The target is a bacterial KTSC domain-containing protein, possibly just one domain of it: MYMNRIPVSSSNLASVGYDPGTQSLEVEFLHGGIYRYSGVPSSIYDGLMAADSHGTYFDRYVKKAGYSYQKIR

The starting binder is an antibody Fv: VH: EVQLVQSGAEVKKPGASVKVSCKASGYTFTFDNIHWVRQAPGQGLEWIGGILTVDGTTKYRRKFQGRVTMTADTSTSTVYMELSSLRSEDTAVYYCTRLRVLQGHLVLAYWGQGTLVTVSS VL: DVQVTQSPSSLSASVGDRVTITCRSSQSISSSSYNNYLSWYLHKPGKAPQLLIYGVSNRASGVPDRFSGSGSGTDFTLTISSLQPEDFATYYCLQFTKKTKTFGQGTKVEIK

Modelled complex:
Amino acid sequence: MYMNRIPVSSSNLASVGYDPGTQSLEVEFLHGGIYRYSGVPSSIYDGLMAADSHGTYFDRYVKKAGYSYQKIR
Amino acid sequence: EVQLVQSGAEVKKPGASVKVSCKASGYTFTFDNIHWVRQAPGQGLEWIGGILTVDGTTKYRRKFQGRVTMTADTSTSTVYMELSSLRSEDTAVYYCTRLRVLQGHLVLAYWGQGTLVTVSS
Amino acid sequence: DVQVTQSPSSLSASVGDRVTITCRSSQSISSSSYNNYLSWYLHKPGKAPQLLIYGVSNRASGVPDRFSGSGSGTDFTLTISSLQPEDFATYYCLQFTKKTKTFGQGTKVEIK
């Protein structure tokens, strides 16, 4: 159901998970809600985890990038 | 298949600048995170800085602030590192390397072949 | 700034020996802490560095099982259980996080 997510230090995100085999990115928000994004290249996940601001990177390069997504909780 | 190919060796005088290139192939460069590491003779590896290729965001080790500039050209899949006001202590092999995340851990995977920069009067 | 110190700086060993290299960080690292991990690299003259161990104890793809990593807090160990001819190299630990990007000074493993 849910993939393994790694907690992150962020004002907006609680945890991030990635499955390279399915190119699926899962993001848990601090305010609640978990979203699964499809077709996300591993380079975007790598950049998200390495970013100084996880929230800013996510907003710019995942949320606004037009990937299909599903709220899964 | 992932390759990082660097420009050739350079010989410079003190006070000059050097610009080393790192051309990526075998993968999608646009959202990459490229770092630079050097090794001076008889010394260990030293991290210099990194660049996010999508927007040119950089972070440099404090000792290089003001002397190093990293840029990216996504149209040629190439990253550049320029080091100015060269000193003899800057003589080193310079490597570009690709940051990856493995099981949630930040690692430096995939390395260029290295570029020797020699600073001598 | 974070300091990362390796010991020994060099060692001489024979093929088949068990080799142990230690790495100490001036800031505490936990193997269970996310975003705060230590990795190990192999470096031979004229070649690029090669990732061996990440996240303290995970072998990178293609790395033989004679390489193992362990440790927590400030103290970490790379062990080569039975040294092979291709293992004579310099080994580096790296603490690489969002905030910390520090290599140890290296340990040169030489043939006796």
């Amino acid at each position: 159901m849910y993939m393994n997510r790694i907690p992150v230090s962020s004002s907006n995100l609680a945890s991030v998970g990635y499955d390279p085999g399915t190119q699926s990115l899962e993001v848990e928000f601090l305010h609640g809600g978990i979203y699964r994004y499809s077709g996300v290249p591993s380079s975007i996940y790598d950049g998200l985890m390495a970013a100084d601001s996880h929230g800013t990177y996510f907003d710019r390069y995942v949320k606004k990038a037009g990937y299909s997504y599903q709220k899964i909780r | 298949e992932v390759q990082l190919v660097q420009s050739g060796a350079e010989v410079k005088k003190p006070g000059a600048s050097v610009k080393v290139s790192c051309k990526a192939s075998g993968y999608t460069f646009t959202f990459d995170n490229i770092h630079w590491v050097r090794q001076a003779p008889g010394q260990g590896l030293e991290w210099i800085g990194g660049i996010l290729t999508v927007d040119g965001t950089t972070k440099y080790r404090r000792k290089f602030q003001g002397r190093v500039t990293m840029t990216a050209d996504t149209s040629t899949s190439t990253v550049y590192m320029e080091l100015s006001s060269l000193r003899s202590e800057d003589t080193a092999v310079y490597y570009c390397t690709r940051l990856r995340v493995l099981q949630g851990h930040l690692v430096l995977a995939y390395w260029g072949q290295g570029t020797l920069v020699t600073v001598s009067s | 700034d974070v300091q990362v110190t390796q010991s020994p700086s060099s060692l001489s060993a024979s093929v088949g020996d068990r080799v142990t290299i230690t790495c100490r960080s001036s800031q505490s690292i936990s193997s269970s802490s996310y975003n705060n991990y230590l990795s190990w690299y192999l470096h031979k003259p004229g070649k690029a560095p090669q990732l061996l161990i990440y996240g303290v104890s995970n072998r990178a793809s293609g790395v033989p099982d004679r390489f193992s990593g362990s440790g927590s807090g400030t103290d970490f160990t790379l062990t080569i259980s039975s040294l092979q001819p291709e293992d004579f190299a310099t080994y580096y630990c790296l603490q690489f996080t969002k905030k910390t990007k520090t290599f140890g000074q290296g340990t040169k493993v030489e043939i006796k």

HC and LC mark the binder's heavy and light chains, and numbering is sequential along each chain. The site is largely helical, spanning target S42 to Y61, with target loop residues I6 and P7 nearby. It mixes nonpolar and aromatic side chains with the acidic target residues D46 and D52. Every structure here, and every gain, loss or tie, is computed rather than measured.

## Candidate 1

HC L106Y and LC N35Y introduce two tyrosines. The leucine, in CDR-H3, rests on target M49 and A50, while the CDR-L1 asparagine only grazes M49. Given these edits, the model would expect greatly diminished binding. No reliable bound structure emerges. Burying a hydroxyl or crowding target M49 may be costly, but neither edit can be singled out. The starting design remains the current lead.

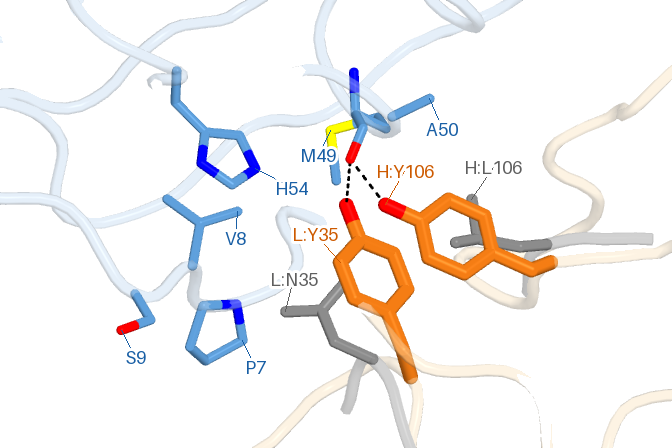
HC L106Y and LC N35Y, with old side chains gray and new ones orange, near target M49, A50 and H54 in blue. Here and below, any dashes link polar atoms that lie close in one sampled model; the text counts only contacts that most of the models share.

## Candidate 2

HC L99A shortens a CDR-H3 leucine touching target A50, and LC Y34I replaces a CDR-L1 ring lying against target I6 and P7. It would seem that the pair leaves predicted affinity far lower. The binder cannot be placed with confidence, perhaps because two nonpolar contacts shrink at once.

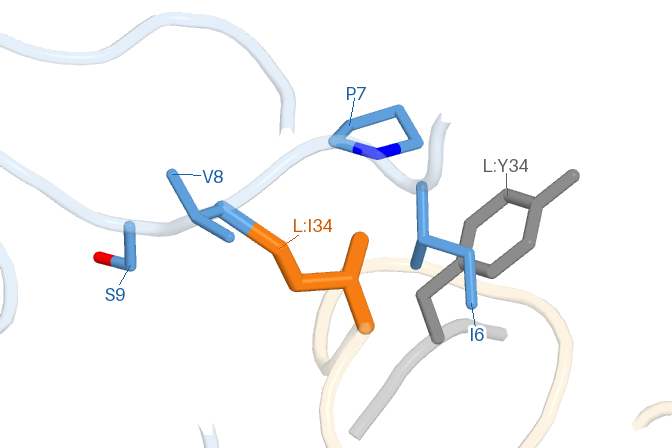
LC Y34I beside target I6 and P7.

## Candidate 3

HC L106P puts proline where leucine meets target M49 and A50. In terms of predicted binding, this is a large step backward from the current lead. The complex becomes uncertain. Proline restricts the backbone and lacks an amide hydrogen, so it probably distorts CDR-H3 while covering less of the patch.

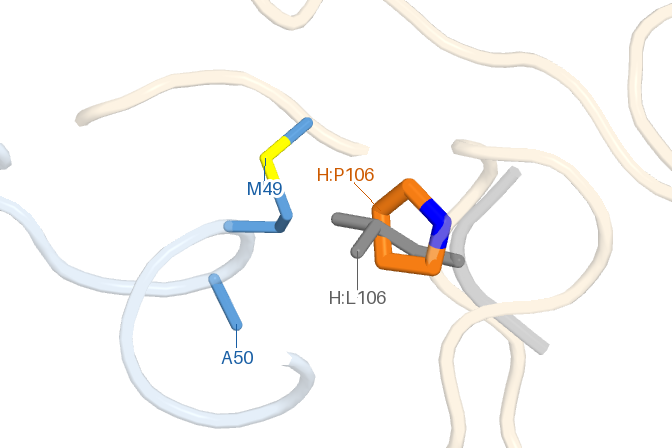
HC L106P beside target M49 and A50.

## Candidate 4

HC L52W enlarges a CDR-H2 residue that leans on target Y57. This edit is predicted to weaken binding. The tryptophan lies against target G47, A50 and A51 instead, and HC D55 loses its salt bridge to target R60. The rigid indole may fit only by shifting the loop, so new contacts need not mean a better fit.

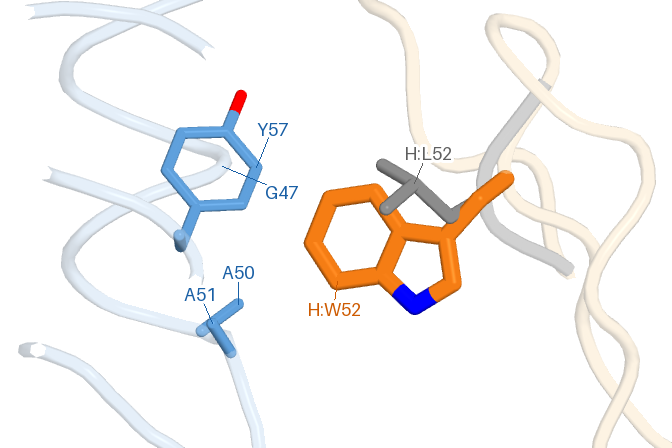
HC L52W among target G47, A50, A51 and Y57.

## Candidate 5

HC F31L replaces a CDR-H1 ring nestled against target S43, I44 and Y61. Given this edit, the model would expect diminished binding. Leucine still touches target I44 and has a backbone hydrogen bond with S43, but no longer reaches Y61. Greasiness alone apparently cannot replace the contact between two aromatic rings.

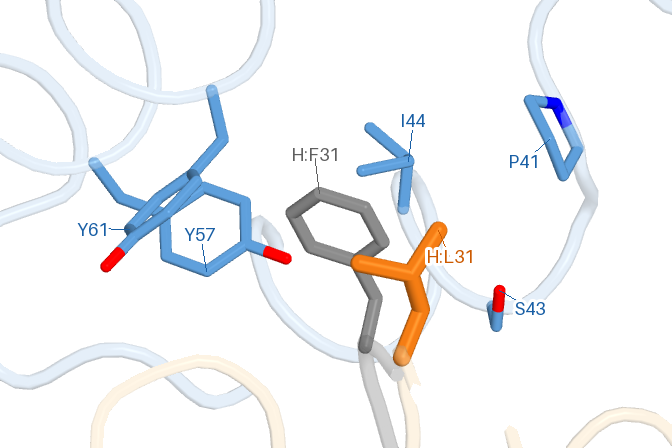
HC F31L near target S43, I44 and Y61.

## Candidate 6

LC N35S trims the asparagine that brushes target M49. It would seem that the edit leaves computed affinity about where it was. Serine makes no lasting contact with the target, so there was probably little to lose. The current lead keeps its asparagine.

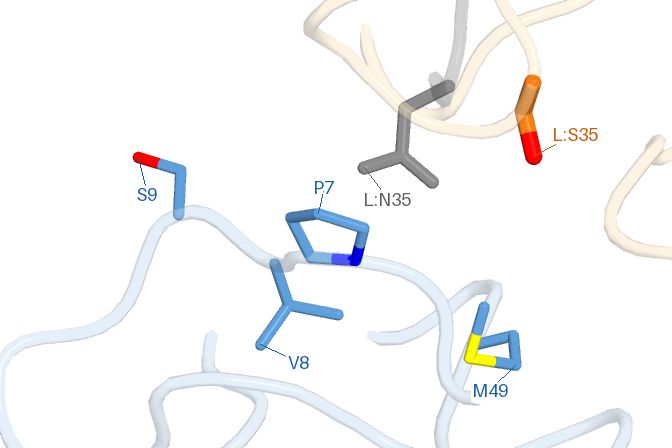
LC N35S near target P7, S9 and M49.

## Candidate 7

HC K59N replaces a CDR-H2 lysine salt-bridged to target D52, and HC G104R replaces a CDR-H3 glycine that skims target I6 and Y45. In terms of modelled binding, the pair is a step backward. The arginine settles against target I6, while the asparagine finds no steady partner. The lost charge pair plausibly outweighs the added packing, though giving up glycine's flexibility could also matter.

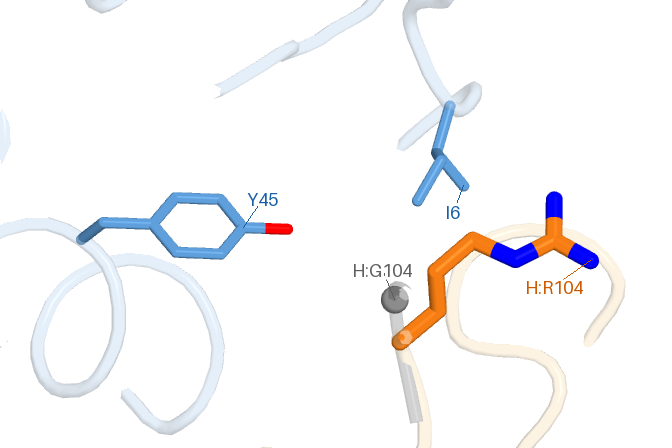
HC G104R beside target I6 and Y45.

## Candidate 8

HC F31Y adds a hydroxyl to the ring on target S43, I44 and Y61, while HC R100L replaces the CDR-H3 arginine salt-bridged to target D46. Together they are predicted to weaken binding severely. No dependable complex is found. Leucine cannot pair with an aspartate, which is a likely cause, but the hydroxyl's share is unknown.

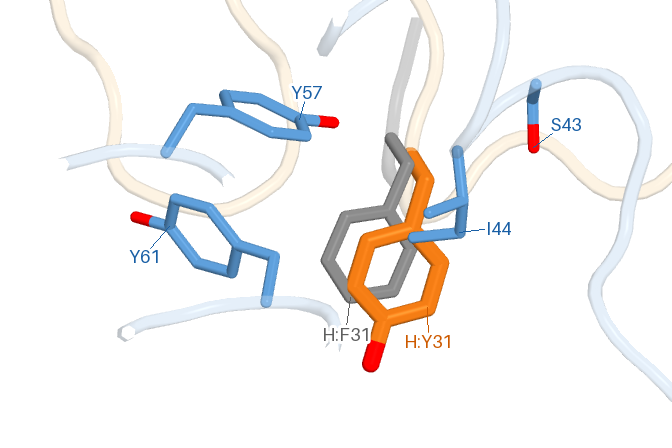
HC F31Y near target S43, I44 and Y61.

## Candidate 9

HC L106F swaps the leucine on target M49 and A50 for phenylalanine. Given this edit, the model would expect improved binding, and the candidate becomes the current lead.

The ring keeps both partners. Elsewhere, LC K98 gains a hydrogen bond to the backbone of target A51, while HC D55 loses its salt bridge to target R60 and HC L99 leaves target A50. Aromatic faces sit well against methionine, so better packing and a small reseating may outweigh those losses. Ring size alone therefore seems not to explain candidate 1, leaving its hydroxyl or its LC edit as suspects.

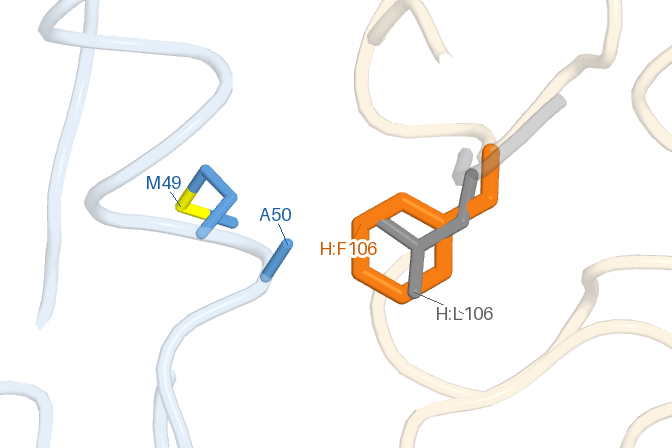
HC L106F beside target M49 and A50.

## Candidate 10

HC V54L lengthens a CDR-H2 side chain in contact with target Y61. It would seem that this leaves predicted affinity lower. Leucine still touches target Y61, but HC F31 no longer does. The longer side chain may crowd its neighbor off their shared partner, costing the same contact that HC F31L does.

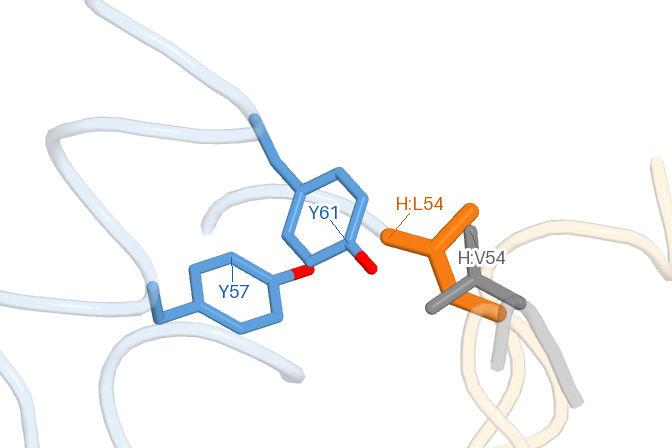
HC V54L beside target Y57 and Y61.

## Candidate 11

LC K98Y replaces a CDR-L3 lysine that lies against target D52 and hydrogen-bonds to target H54 and the A51 backbone. In terms of expected binding, it falls far behind the current lead. No trustworthy arrangement results. A stiff, neutral ring probably cannot reproduce the bonds that a flexible, positive lysine makes beside an acidic residue.

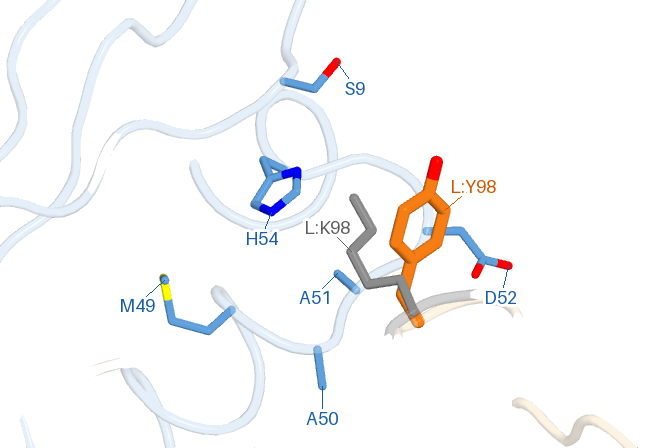
LC K98Y near target A51, D52 and H54.

## Candidate 12

HC F31E puts an acid in place of the ring contacting target S43, I44 and Y61. This CDR-H1 edit is predicted to weaken binding sharply. The binder's placement becomes unreliable. Beyond the loss of the ring, stripping water from a carboxylate beside target I44 is likely expensive.

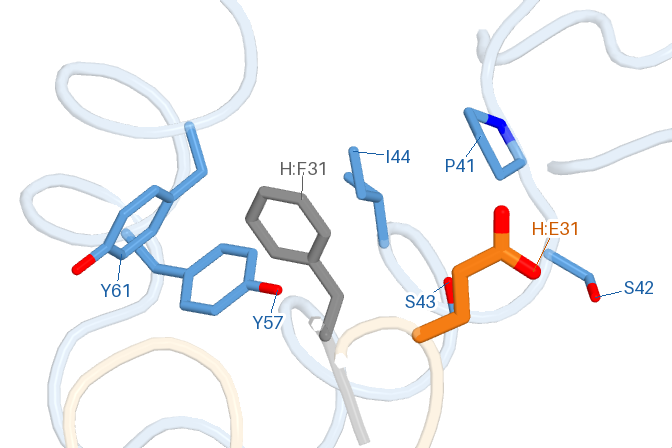
HC F31E overlaid on the current lead's pose, near target S43, I44 and Y61.

## Candidate 13

HC F31S offers the same patch, target S43, I44 and Y61, a small polar residue. Given this edit, the model would expect much diminished binding. Again no convincing complex forms. Serine is neutral, which suggests that losing the large nonpolar surface is damaging even without an added charge.

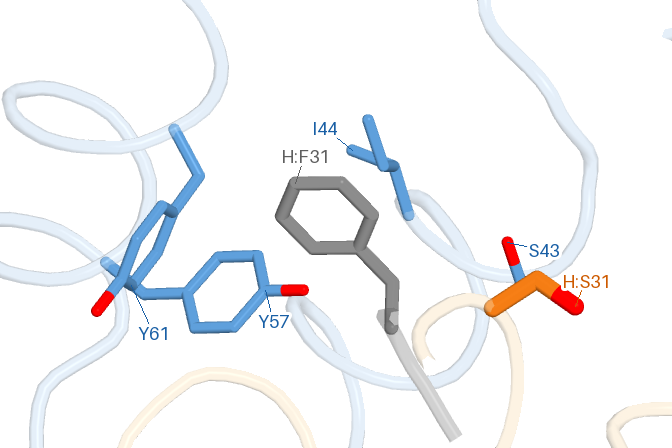
HC F31S overlaid on the current lead's pose, near target S43, I44 and Y61.

## Candidate 14

HC R100G removes the side chain salt-bridged to target D46. It would seem that this leaves computed affinity far lower. The structure is too uncertain to read contacts from. As in candidate 8, the missing positive charge is a plausible cause, and glycine may also loosen CDR-H3.

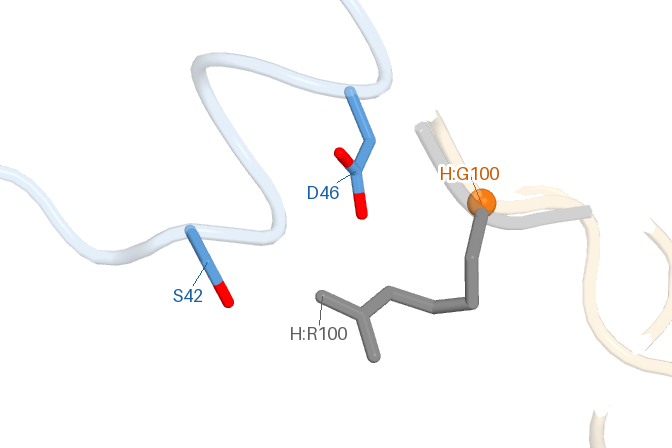
HC R100G near target S42 and D46.

## Candidate 15

HC N33I replaces a CDR-H1 asparagine that scarcely reaches target A50. In terms of predicted binding, it improves on the current lead, and it is carried forward with HC L106F. Isoleucine presses against target D46, and HC L52 gains contact with target A51. A branched nonpolar side chain probably fills space that the amide used poorly.

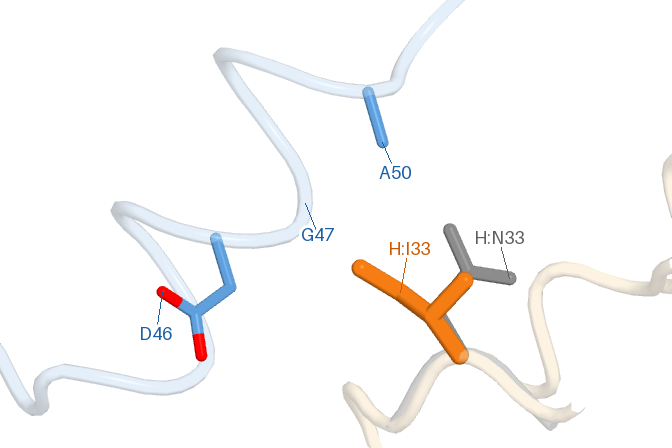
HC N33I near target D46, G47 and A50.

## Candidate 16

HC L52M changes the leucine now touching target A51, and HC R100K changes the arginine paired with target D46. These edits are predicted to strengthen binding, and both are kept.

Methionine lies against target G47 and Y57. Lysine preserves the salt bridge, rests along target D46 and adds a hydrogen bond to target S42. Flexible methionine may fit where tryptophan is awkward, and lysine's compact charged tip may suit its two partners, but neither edit is tested alone.

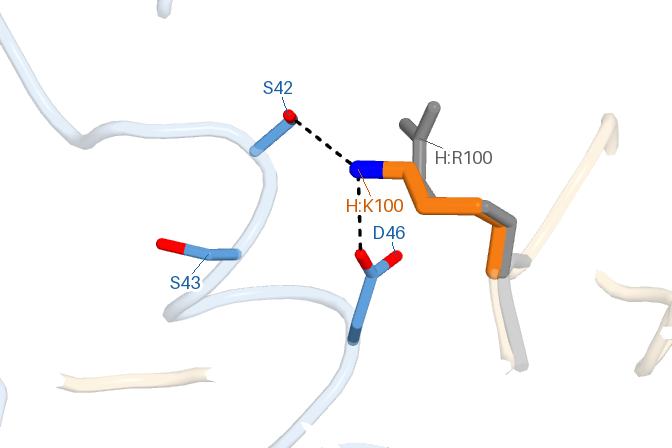
HC R100K near target S42, S43 and D46.

## What the target wants

The best design is candidate 16, which carries HC N33I, L52M, R100K and L106F and is predicted to bind far better than the start: VH: EVQLVQSGAEVKKPGASVKVSCKASGYTFTFDIIHWVRQAPGQGLEWIGGIMTVDGTTKYRRKFQGRVTMTADTSTSTVYMELSSLRSEDTAVYYCTRLKVLQGHFVLAYWGQGTLVTVSS VL: DVQVTQSPSSLSASVGDRVTITCRSSQSISSSSYNNYLSWYLHKPGKAPQLLIYGVSNRASGVPDRFSGSGSGTDFTLTISSLQPEDFATYYCLQFTKKTKTFGQGTKVEIK

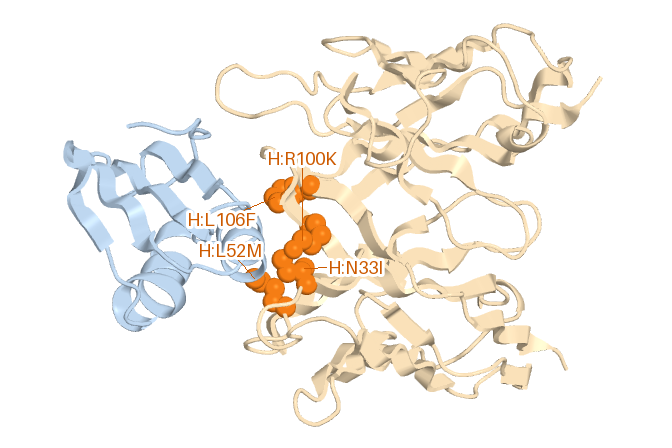
The final complex, with the target pale blue, the binder pale orange and the changed side chains as orange spheres.

The predictions favor nonpolar packing along the helices, with phenylalanine at HC 31 against target I44 and Y61 and at HC 106 against target M49 and A50. Around these they favor isoleucine at HC 33, compact valine at HC 54 and, less certainly, methionine at HC 52. HC V101 also covers target Y45, D46 and M49, though it is never varied.

They also favor positive side chains facing the acids: HC K100 at target D46, HC K59 at target D52, and LC K98 nearby, bonding to target A51 and H54. The case for HC K59 rests on a paired edit. Not every salt bridge appears essential, since the best design lacks the one from HC D55 to target R60.

The predictions argue against removing those positive charges, placing smaller or acidic residues at HC 31, putting proline at HC 106, or enlarging CDR-H2 with tryptophan at HC 52 or leucine at HC 54.